Client: My target is a TIR domain-containing protein from Pseudomonadota: MPKKVFVSHKKEDSGTAAKVAERIKSNGIATYLDVIDDGLASDGPELADHIRKRMSECDQLVAVLSTATKDSWWVPWEIGVASEKDFRIASYAEQYISLPSYLQKWPVLQTMSEVDLYCEYSKRNEQVTVRKMDDAYSADRKSTIFRSGIGEFHKDLARALVAKRRGY

My starting minibinder is: MRRRLTRAEREQDERFRRYLDVFEAHLRELPDSATEAERAKMAAFFRAYAESSGLVEGRPDLLAAFQRVNDEVERERRERQ

Folding the sequences together gives this model.
């Protein structure tokens, strides 16, 4: 069963993030909508524990990005955490937002219909991966299948987004 | 030649590397308007997570690698100035 999608955003992006979270929920996927606030606790261990607790109920991250996030380092940190945890990851950014190049590793969603496509591919990928894991003969094999499935999700969704934008 | 201890160590390295790669890429792409203090605060948060999450547990070499990446990027930034 899929856990929740962590919808990461700065306070300035709350309206857009709420729309993204609601669209994901309308596709039958639960969300945590959480605000990144630069005024959080002054030391790193306290903040890291706080975020770790919130992310423990999730297995996916969608980062909502805008010009307001260009000076923020919290979203990249959450993406790093999600990456090491083998989350399915995507960004949501309107078409005119310049994105850091490191985000090229993960799909970028530009419209609500592309959020629907994310949800379709996420559900499909999980179903396929779970079936393969159920047939696996060892825990080491299950772990390998799980990680491979995450990589295939990112690749497949990126290809689907390109095809959709071209009209194919 | 297959060893289970080797596989577990490789998995820790791979997870750490994915985390470190995001840190390095973001640090390199911060605008010049980001102050040294702001970059240091970011680095401290990345380090604090690695330490508290178990990602570098039993592995002082991984923490040293984090510090080397941080030092190298900051050195290159100073040399551009």
């Amino acid at each position: 069963m899929p856990k929740k999608v962590f919808v990461s955003h700065k306070k300035e992006d709350s309206g857009t993030a709420a729309k993204v979270a609601e669209r994901i929920k309308s596709n039958g996927i639960a969300t945590y909508l959480d605000v990144i606030d630069d005024g959080l606790a002054s030391d790193g261990p306290e903040l890291a524990d706080h975020i770790r607790k919130r992310m423990s109920e999730c297995d996916q991250l969608v980062a909502v990005l805008s010009t307001a996030t260009k000076d923020s380092w919290w979203v990249p940190w959450e993406i790093g955490v999600a990456s090491e945890k083998d989350f399915r990851i995507a960004s949501y950014a309107e078409q005119y937002i310049s994105l850091p190049s490191y985000l090229q590793k993960w799909p970028v969603l530009q419209t609500m219909s592309e959020v629907d496509l994310y949800c379709e591919y996420s559900k499909r990928n999980e179903q396929v991966t779970v079936r393969k894991m159920d047939d696996a003969y060892s825990a080491d094999r299950k772990s390998t299948i799980f990680r491979s499935g995450i990589g295939e999700f990112h690749k497949d969704l990126a290809r689907a987004l390109v095809a959709k934008r071209r009209g194919y | 030649m297959r060893r289970r201890l080797t596989r577990a160590e490789r998995e820790q390295d791979e997870r750490f590397r994915r985390y470190l790669d995001v840190f390095e890429a973001h640090l390199r792409e911060l605008p010049d308007s980001a102050t040294e203090a702001e970059r240091a605060k970011m680095a401290a948060f990345f380090r604090a997570y690695a330490e508290s999450s178990g990602l570098v547990e039993g592995r002082p070499d991984l923490l040293a690698a984090f510090q080397r990446v941080n030092d190298e990027v900051e050195r290159e930034r100073r040399e551009r100035q």

Where does it sit?

Consultant: All structures and binding effects here are computed, not measured. The binder's first two helices cover a mostly helical target surface around W73, W74, P76, W77, G80 and V81. Around that lie the target's acidic D71, E84 and D86, its R147, and a loop carrying S101 and Y102.

Client: What happens with R18Y and F45W? Binder R18 hydrogen-bonds to the backbone of target S83 and forms a salt bridge with D86. Binder F45 rests on target G44, L47 and W74.

Consultant: This mutant scores far below the starting design, which remains our template, the best design so far. No reliable pose emerges. Tyrosine cannot keep the salt bridge and tryptophan may be too bulky, but their effects can't be separated.

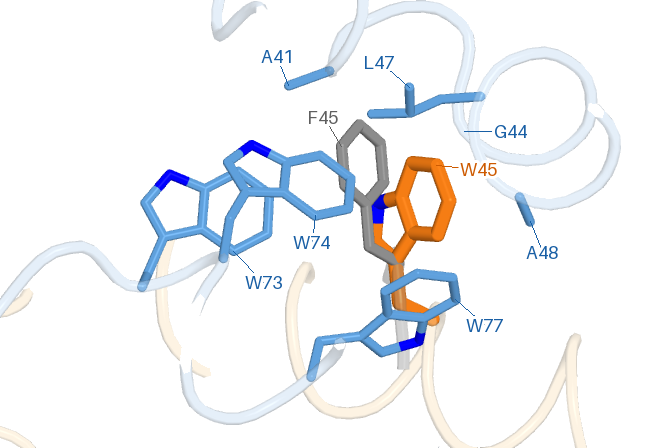
Binder F45W near target G44, L47, W74 and W77, with the old side chain gray, the new one orange and target residues blue. The close-ups each come from a single predicted structure, whose polar contacts are dashed; the text counts only contacts that most of the models share.

Client: And Y19K with S52Y? Binder Y19 hydrogen-bonds to target W77 and lies against it, G80, V81 and E84. Binder S52 only grazes target R52.

Consultant: The pair is expected to hurt badly, and its placement is uncertain. Losing the ring at 19 is a plausible cause, though the larger residue at 52 could contribute.

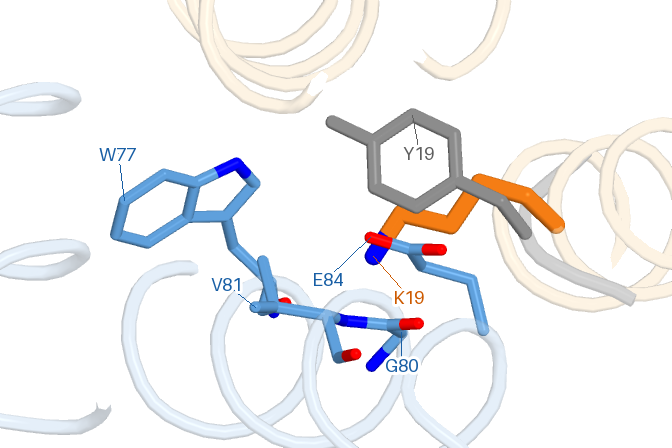
Y19K, laid onto the template's pose, with target W77, G80, V81 and E84.

Client: What about F45Q with Y49M? Besides F45's contacts, this involves binder Y49, which touches target A48, W77 and V81 and hydrogen-bonds to E84.

Consultant: It is predicted to destabilize the complex severely, leaving no dependable pose. Removing both rings probably uncovers too much of the target's hydrophobic surface.

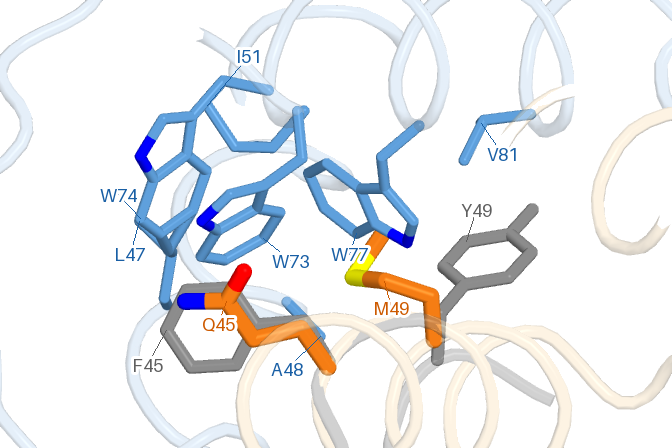
Y49M and F45Q, laid onto the template's pose, with target L47, A48, W74, W77 and V81.

Client: Binder F46 leans on target W77. How does F46D fare?

Consultant: It scores below the template. Aspartate hydrogen-bonds to W77, and binder R18 reaches target E84, but binder Y19 stops packing on W77. A hydrogen bond seems poor compensation for putting a charge among aromatic rings.

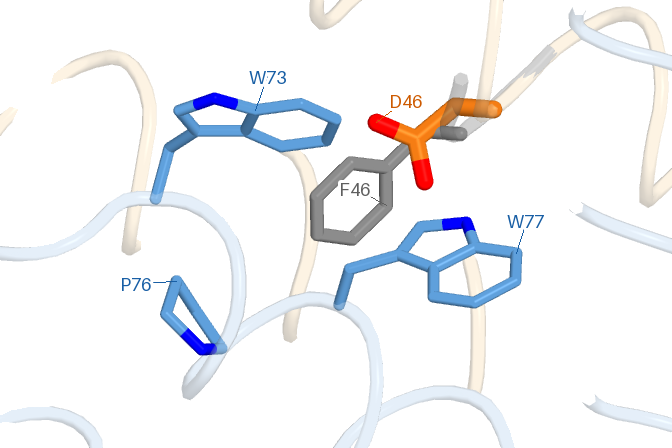
F46D beside target W73, P76 and W77.

Client: Take E11L and R15L. Binder E11 forms a salt bridge with target R147, and binder R15 lies against target E84.

Consultant: Together they are predicted to be very harmful, with no trustworthy pose. Both originals face opposite charges, which leucine can't complement, although either substitution might dominate.

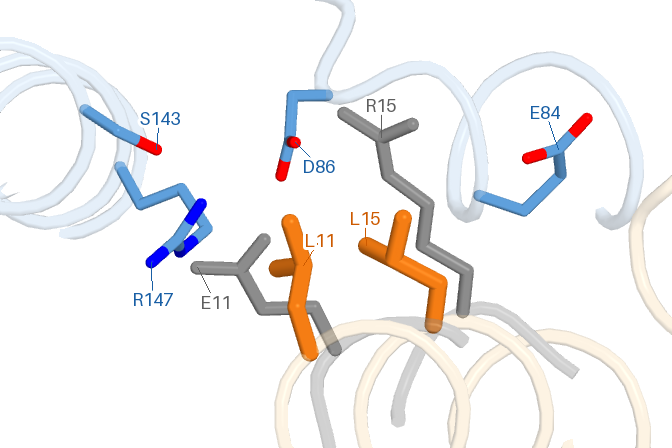
R15L and E11L near target E84, D86 and R147.

Client: How about Y19V with F45Q, replacing the rings against target W77 and W74, respectively?

Consultant: That is expected to hurt. V19 keeps only target E84, while Q45 touches target W73 and has a backbone hydrogen bond with W77. Valine probably covers too little of the target helix, but glutamine may share the blame.

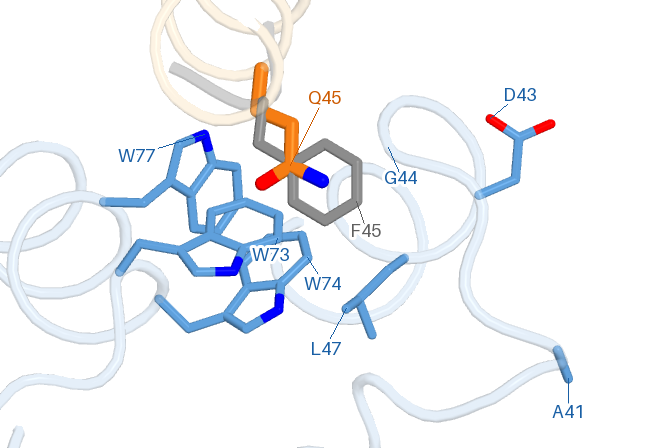
F45Q among target G44, L47, W73, W74 and W77.

Client: Binder L55, in a loop, sits against target E84. What does L55S do?

Consultant: It scores far below the template. Serine hydrogen-bonds to E84, yet binder Y19 loses its packing on target W77. Leucine's nonpolar bulk may support the neighboring interface in a way that the new bond cannot.

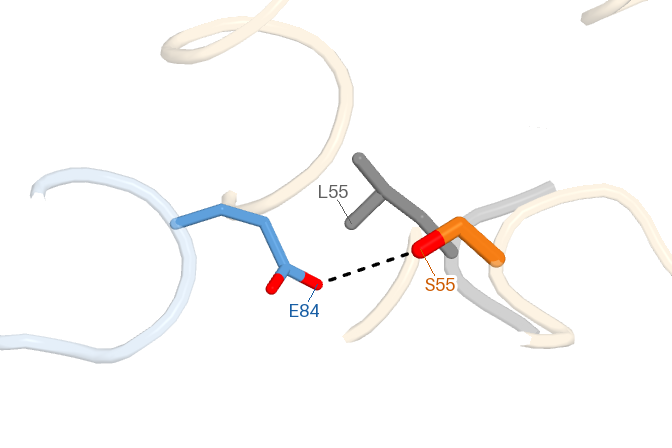
L55S next to target E84.

Client: And E29D with L55K? Binder E29 hydrogen-bonds to the side chain and backbone of target S101, and L55 again starts against target E84.

Consultant: The mutant is predicted to be strongly destabilizing, and its pose is unresolved. Aspartate may fall short of S101, and losing leucine was already costly alone.

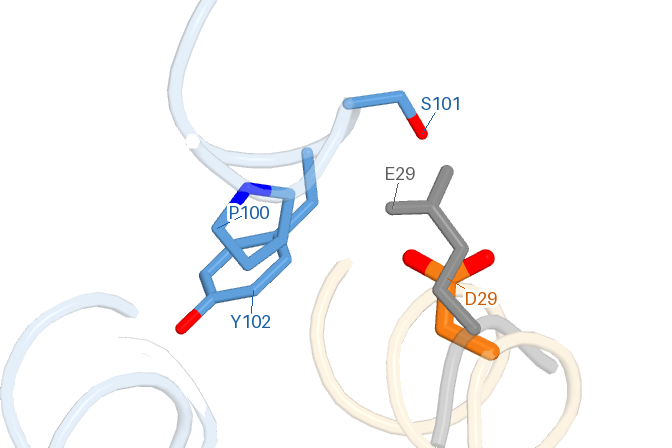
E29D by target P100, S101 and Y102.

Client: Binder A34 is in a loop and has no consistent target contact. What about A34K?

Consultant: It is expected to help, so it joins the template. Lysine reaches target D71 and W73. Its long chain can lie along the tryptophan, and its charge probably suits the aspartate, though no salt bridge is modelled.

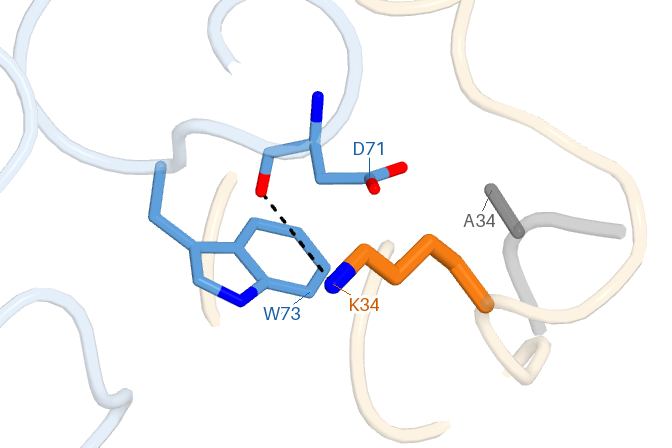
A34K with target D71 and W73.

Client: What of K41Q with A65R? Binder K41 now touches target L40, while A65, in the third helix, makes no lasting contact.

Consultant: They are predicted to be harmless, but bring no gain and aren't kept. Q41 still touches L40, and R65 finds no steady partner, so the interface hardly changes.

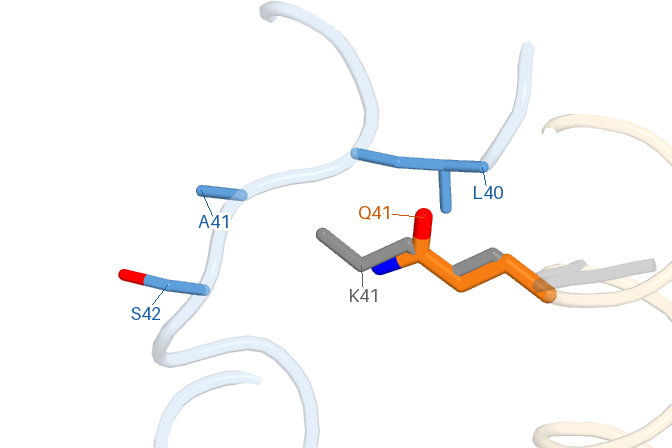
K41Q near target L40, A41 and S42.

Client: Consider Y19F with F45K. In this template, binder Y19 hydrogen-bonds to target W77 and contacts G80 and E84. Binder F45 touches target A48, W74 and W77.

Consultant: This mutant scores above the template and replaces it. F19 keeps target G80 and E84 but lets go of W77. K45 lies on target W73 and W74, with a backbone hydrogen bond involving W77. Binder V22 gains target I79, while binder K34 slips off W73. The hydroxyl at 19 looks dispensable, and lysine's chain may partly stand in for a ring, but neither substitution can take the credit alone.

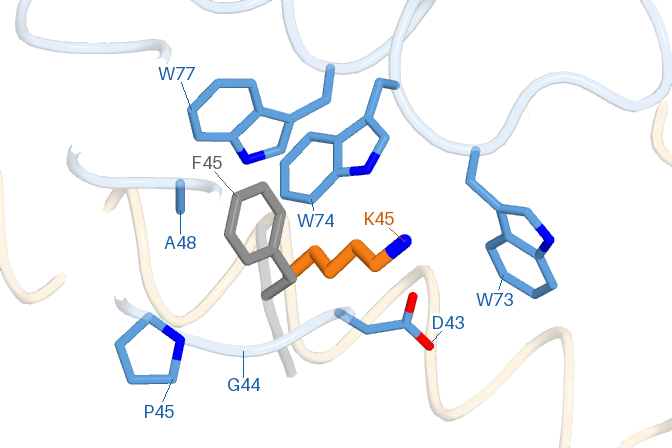
F45K among target A48, W73, W74 and W77.

Client: Then F19V with K45F? Binder F19 covers target G80 and E84, and K45 lies on target W73 and W74.

Consultant: That is predicted to be highly harmful. F45 spreads over target L40, G44, P45 and W74, but V19 loses G80, and binder V22 trades target I79 for P76. Glycine has no side chain, so reaching that surface likely takes more than valine. The paired change leaves this uncertain.

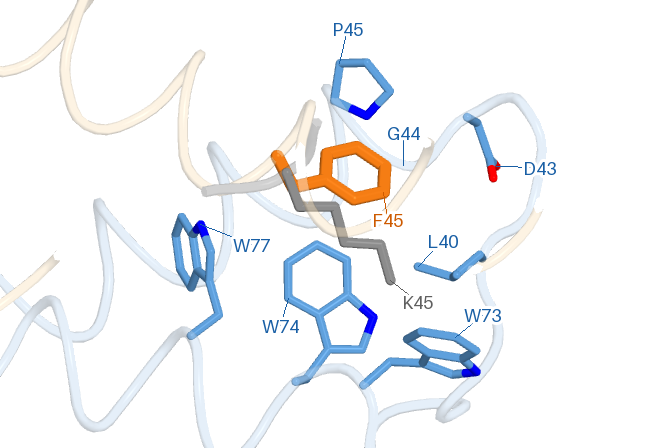
K45F among target L40, G44, P45 and W74.

Client: And H26F with K45F? Binder H26 contacts target P76 and Y102, with K45 still on the tryptophans.

Consultant: The pair is predicted to stabilize the complex and becomes the template. F26 adds target W73 to the histidine's contacts, and F45 covers target L40, G44, P45, A48 and W74. Binder L30 and K34 also meet W73, and binder K41 hydrogen-bonds to the backbone of target L40. A less polar ring plausibly suits the proline and aromatics around 26, though H26F isn't isolated. Since K45F appears here too, the previous mutant's loss points toward F19V.

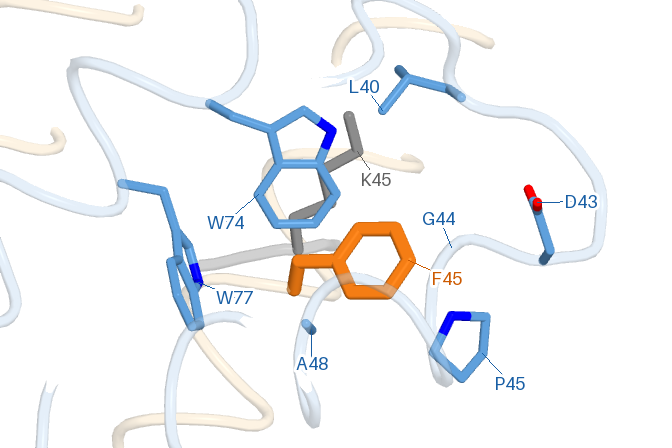
K45F with target L40, G44, P45, A48 and W74.

Client: What about S53W with L55R? Binder S53 brushes target R52 and E84, and L55 rests on E84.

Consultant: They are expected to hurt greatly. W53 packs against and hydrogen-bonds to target E84, and R55 forms a salt bridge with target D49. However, binder L30 and K34 both leave target W73, and K34 also loses D71. Added bulk at one end may shift the binder at the other.

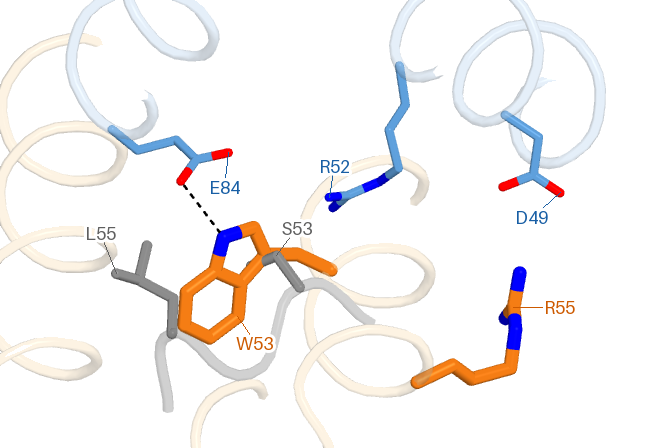
S53W and L55R near target D49, R52 and E84.

Client: How do L30Y and Y49W fare? Binder L30 touches target W73. Binder Y49 lies on target R52, W77 and V81 and hydrogen-bonds to E84.

Consultant: They score well below the template. Y30 turns to target P100, while W49 keeps the hydrogen bond and adds target A48. Binder K34 and E38 lose target W73. Weaker coverage of that tryptophan may outweigh gains elsewhere, but either substitution could be responsible.

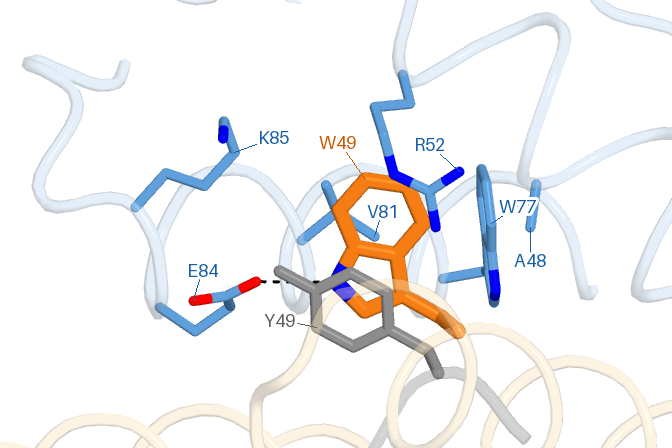
Y49W among target A48, R52, W77, V81 and E84.

Client: And F19Y with K34I? Binder F19 sits on target G80 and E84, and K34 on target D71 and W73.

Consultant: The combination is predicted to be severely harmful. Y19 regains its hydrogen bond to target W77, but I34 has no steady contact, and binder L30 leaves target W73. Losing lysine's reach and charge fits the earlier A34K result, though tyrosine may also cost something.

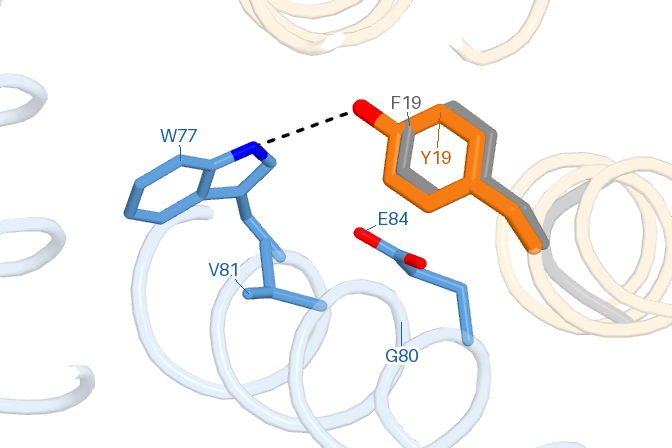
F19Y with target W77, G80, V81 and E84.

Client: Which design comes out best?

Consultant: The one carrying Y19F, H26F and A34K, with F45 restored. It scores far above the start, and its interface is predicted with confidence: MRRRLTRAEREQDERFRRFLDVFEAFLRELPDSKTEAERAKMAAFFRAYAESSGLVEGRPDLLAAFQRVNDEVERERRERQ

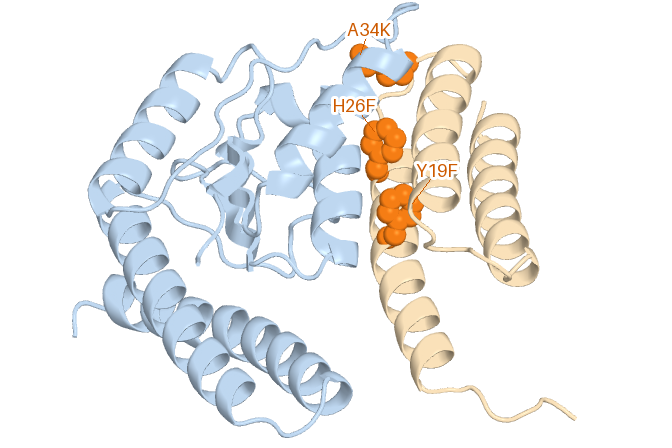
The final complex, with the target pale blue, the binder pale orange and side chains that differ from the start as orange spheres.

Client: So what does this target want from a binder?

Consultant: The predictions favor a largely aromatic center: binder F19 over target G80, F26 among target W73, P76 and Y102, and F46 and Y49 on target W77. Binder position 45 appears to accept phenylalanine or lysine. Lysine at 34, reaching target D71 and W73, is the only gain shown by a single substitution, and leucine is preferred at 55.

At the rim, they favor keeping binder E11, R15 and R18 opposite target R147, E84 and D86, and binder E29 on target S101, though that evidence comes from paired substitutions. They argue against aspartate at 46, serine at 55 and, less directly, valine at 19 or bulkier residues that pull the binder off target W73. A new hydrogen bond or salt bridge is not expected to make up for lost hydrophobic packing.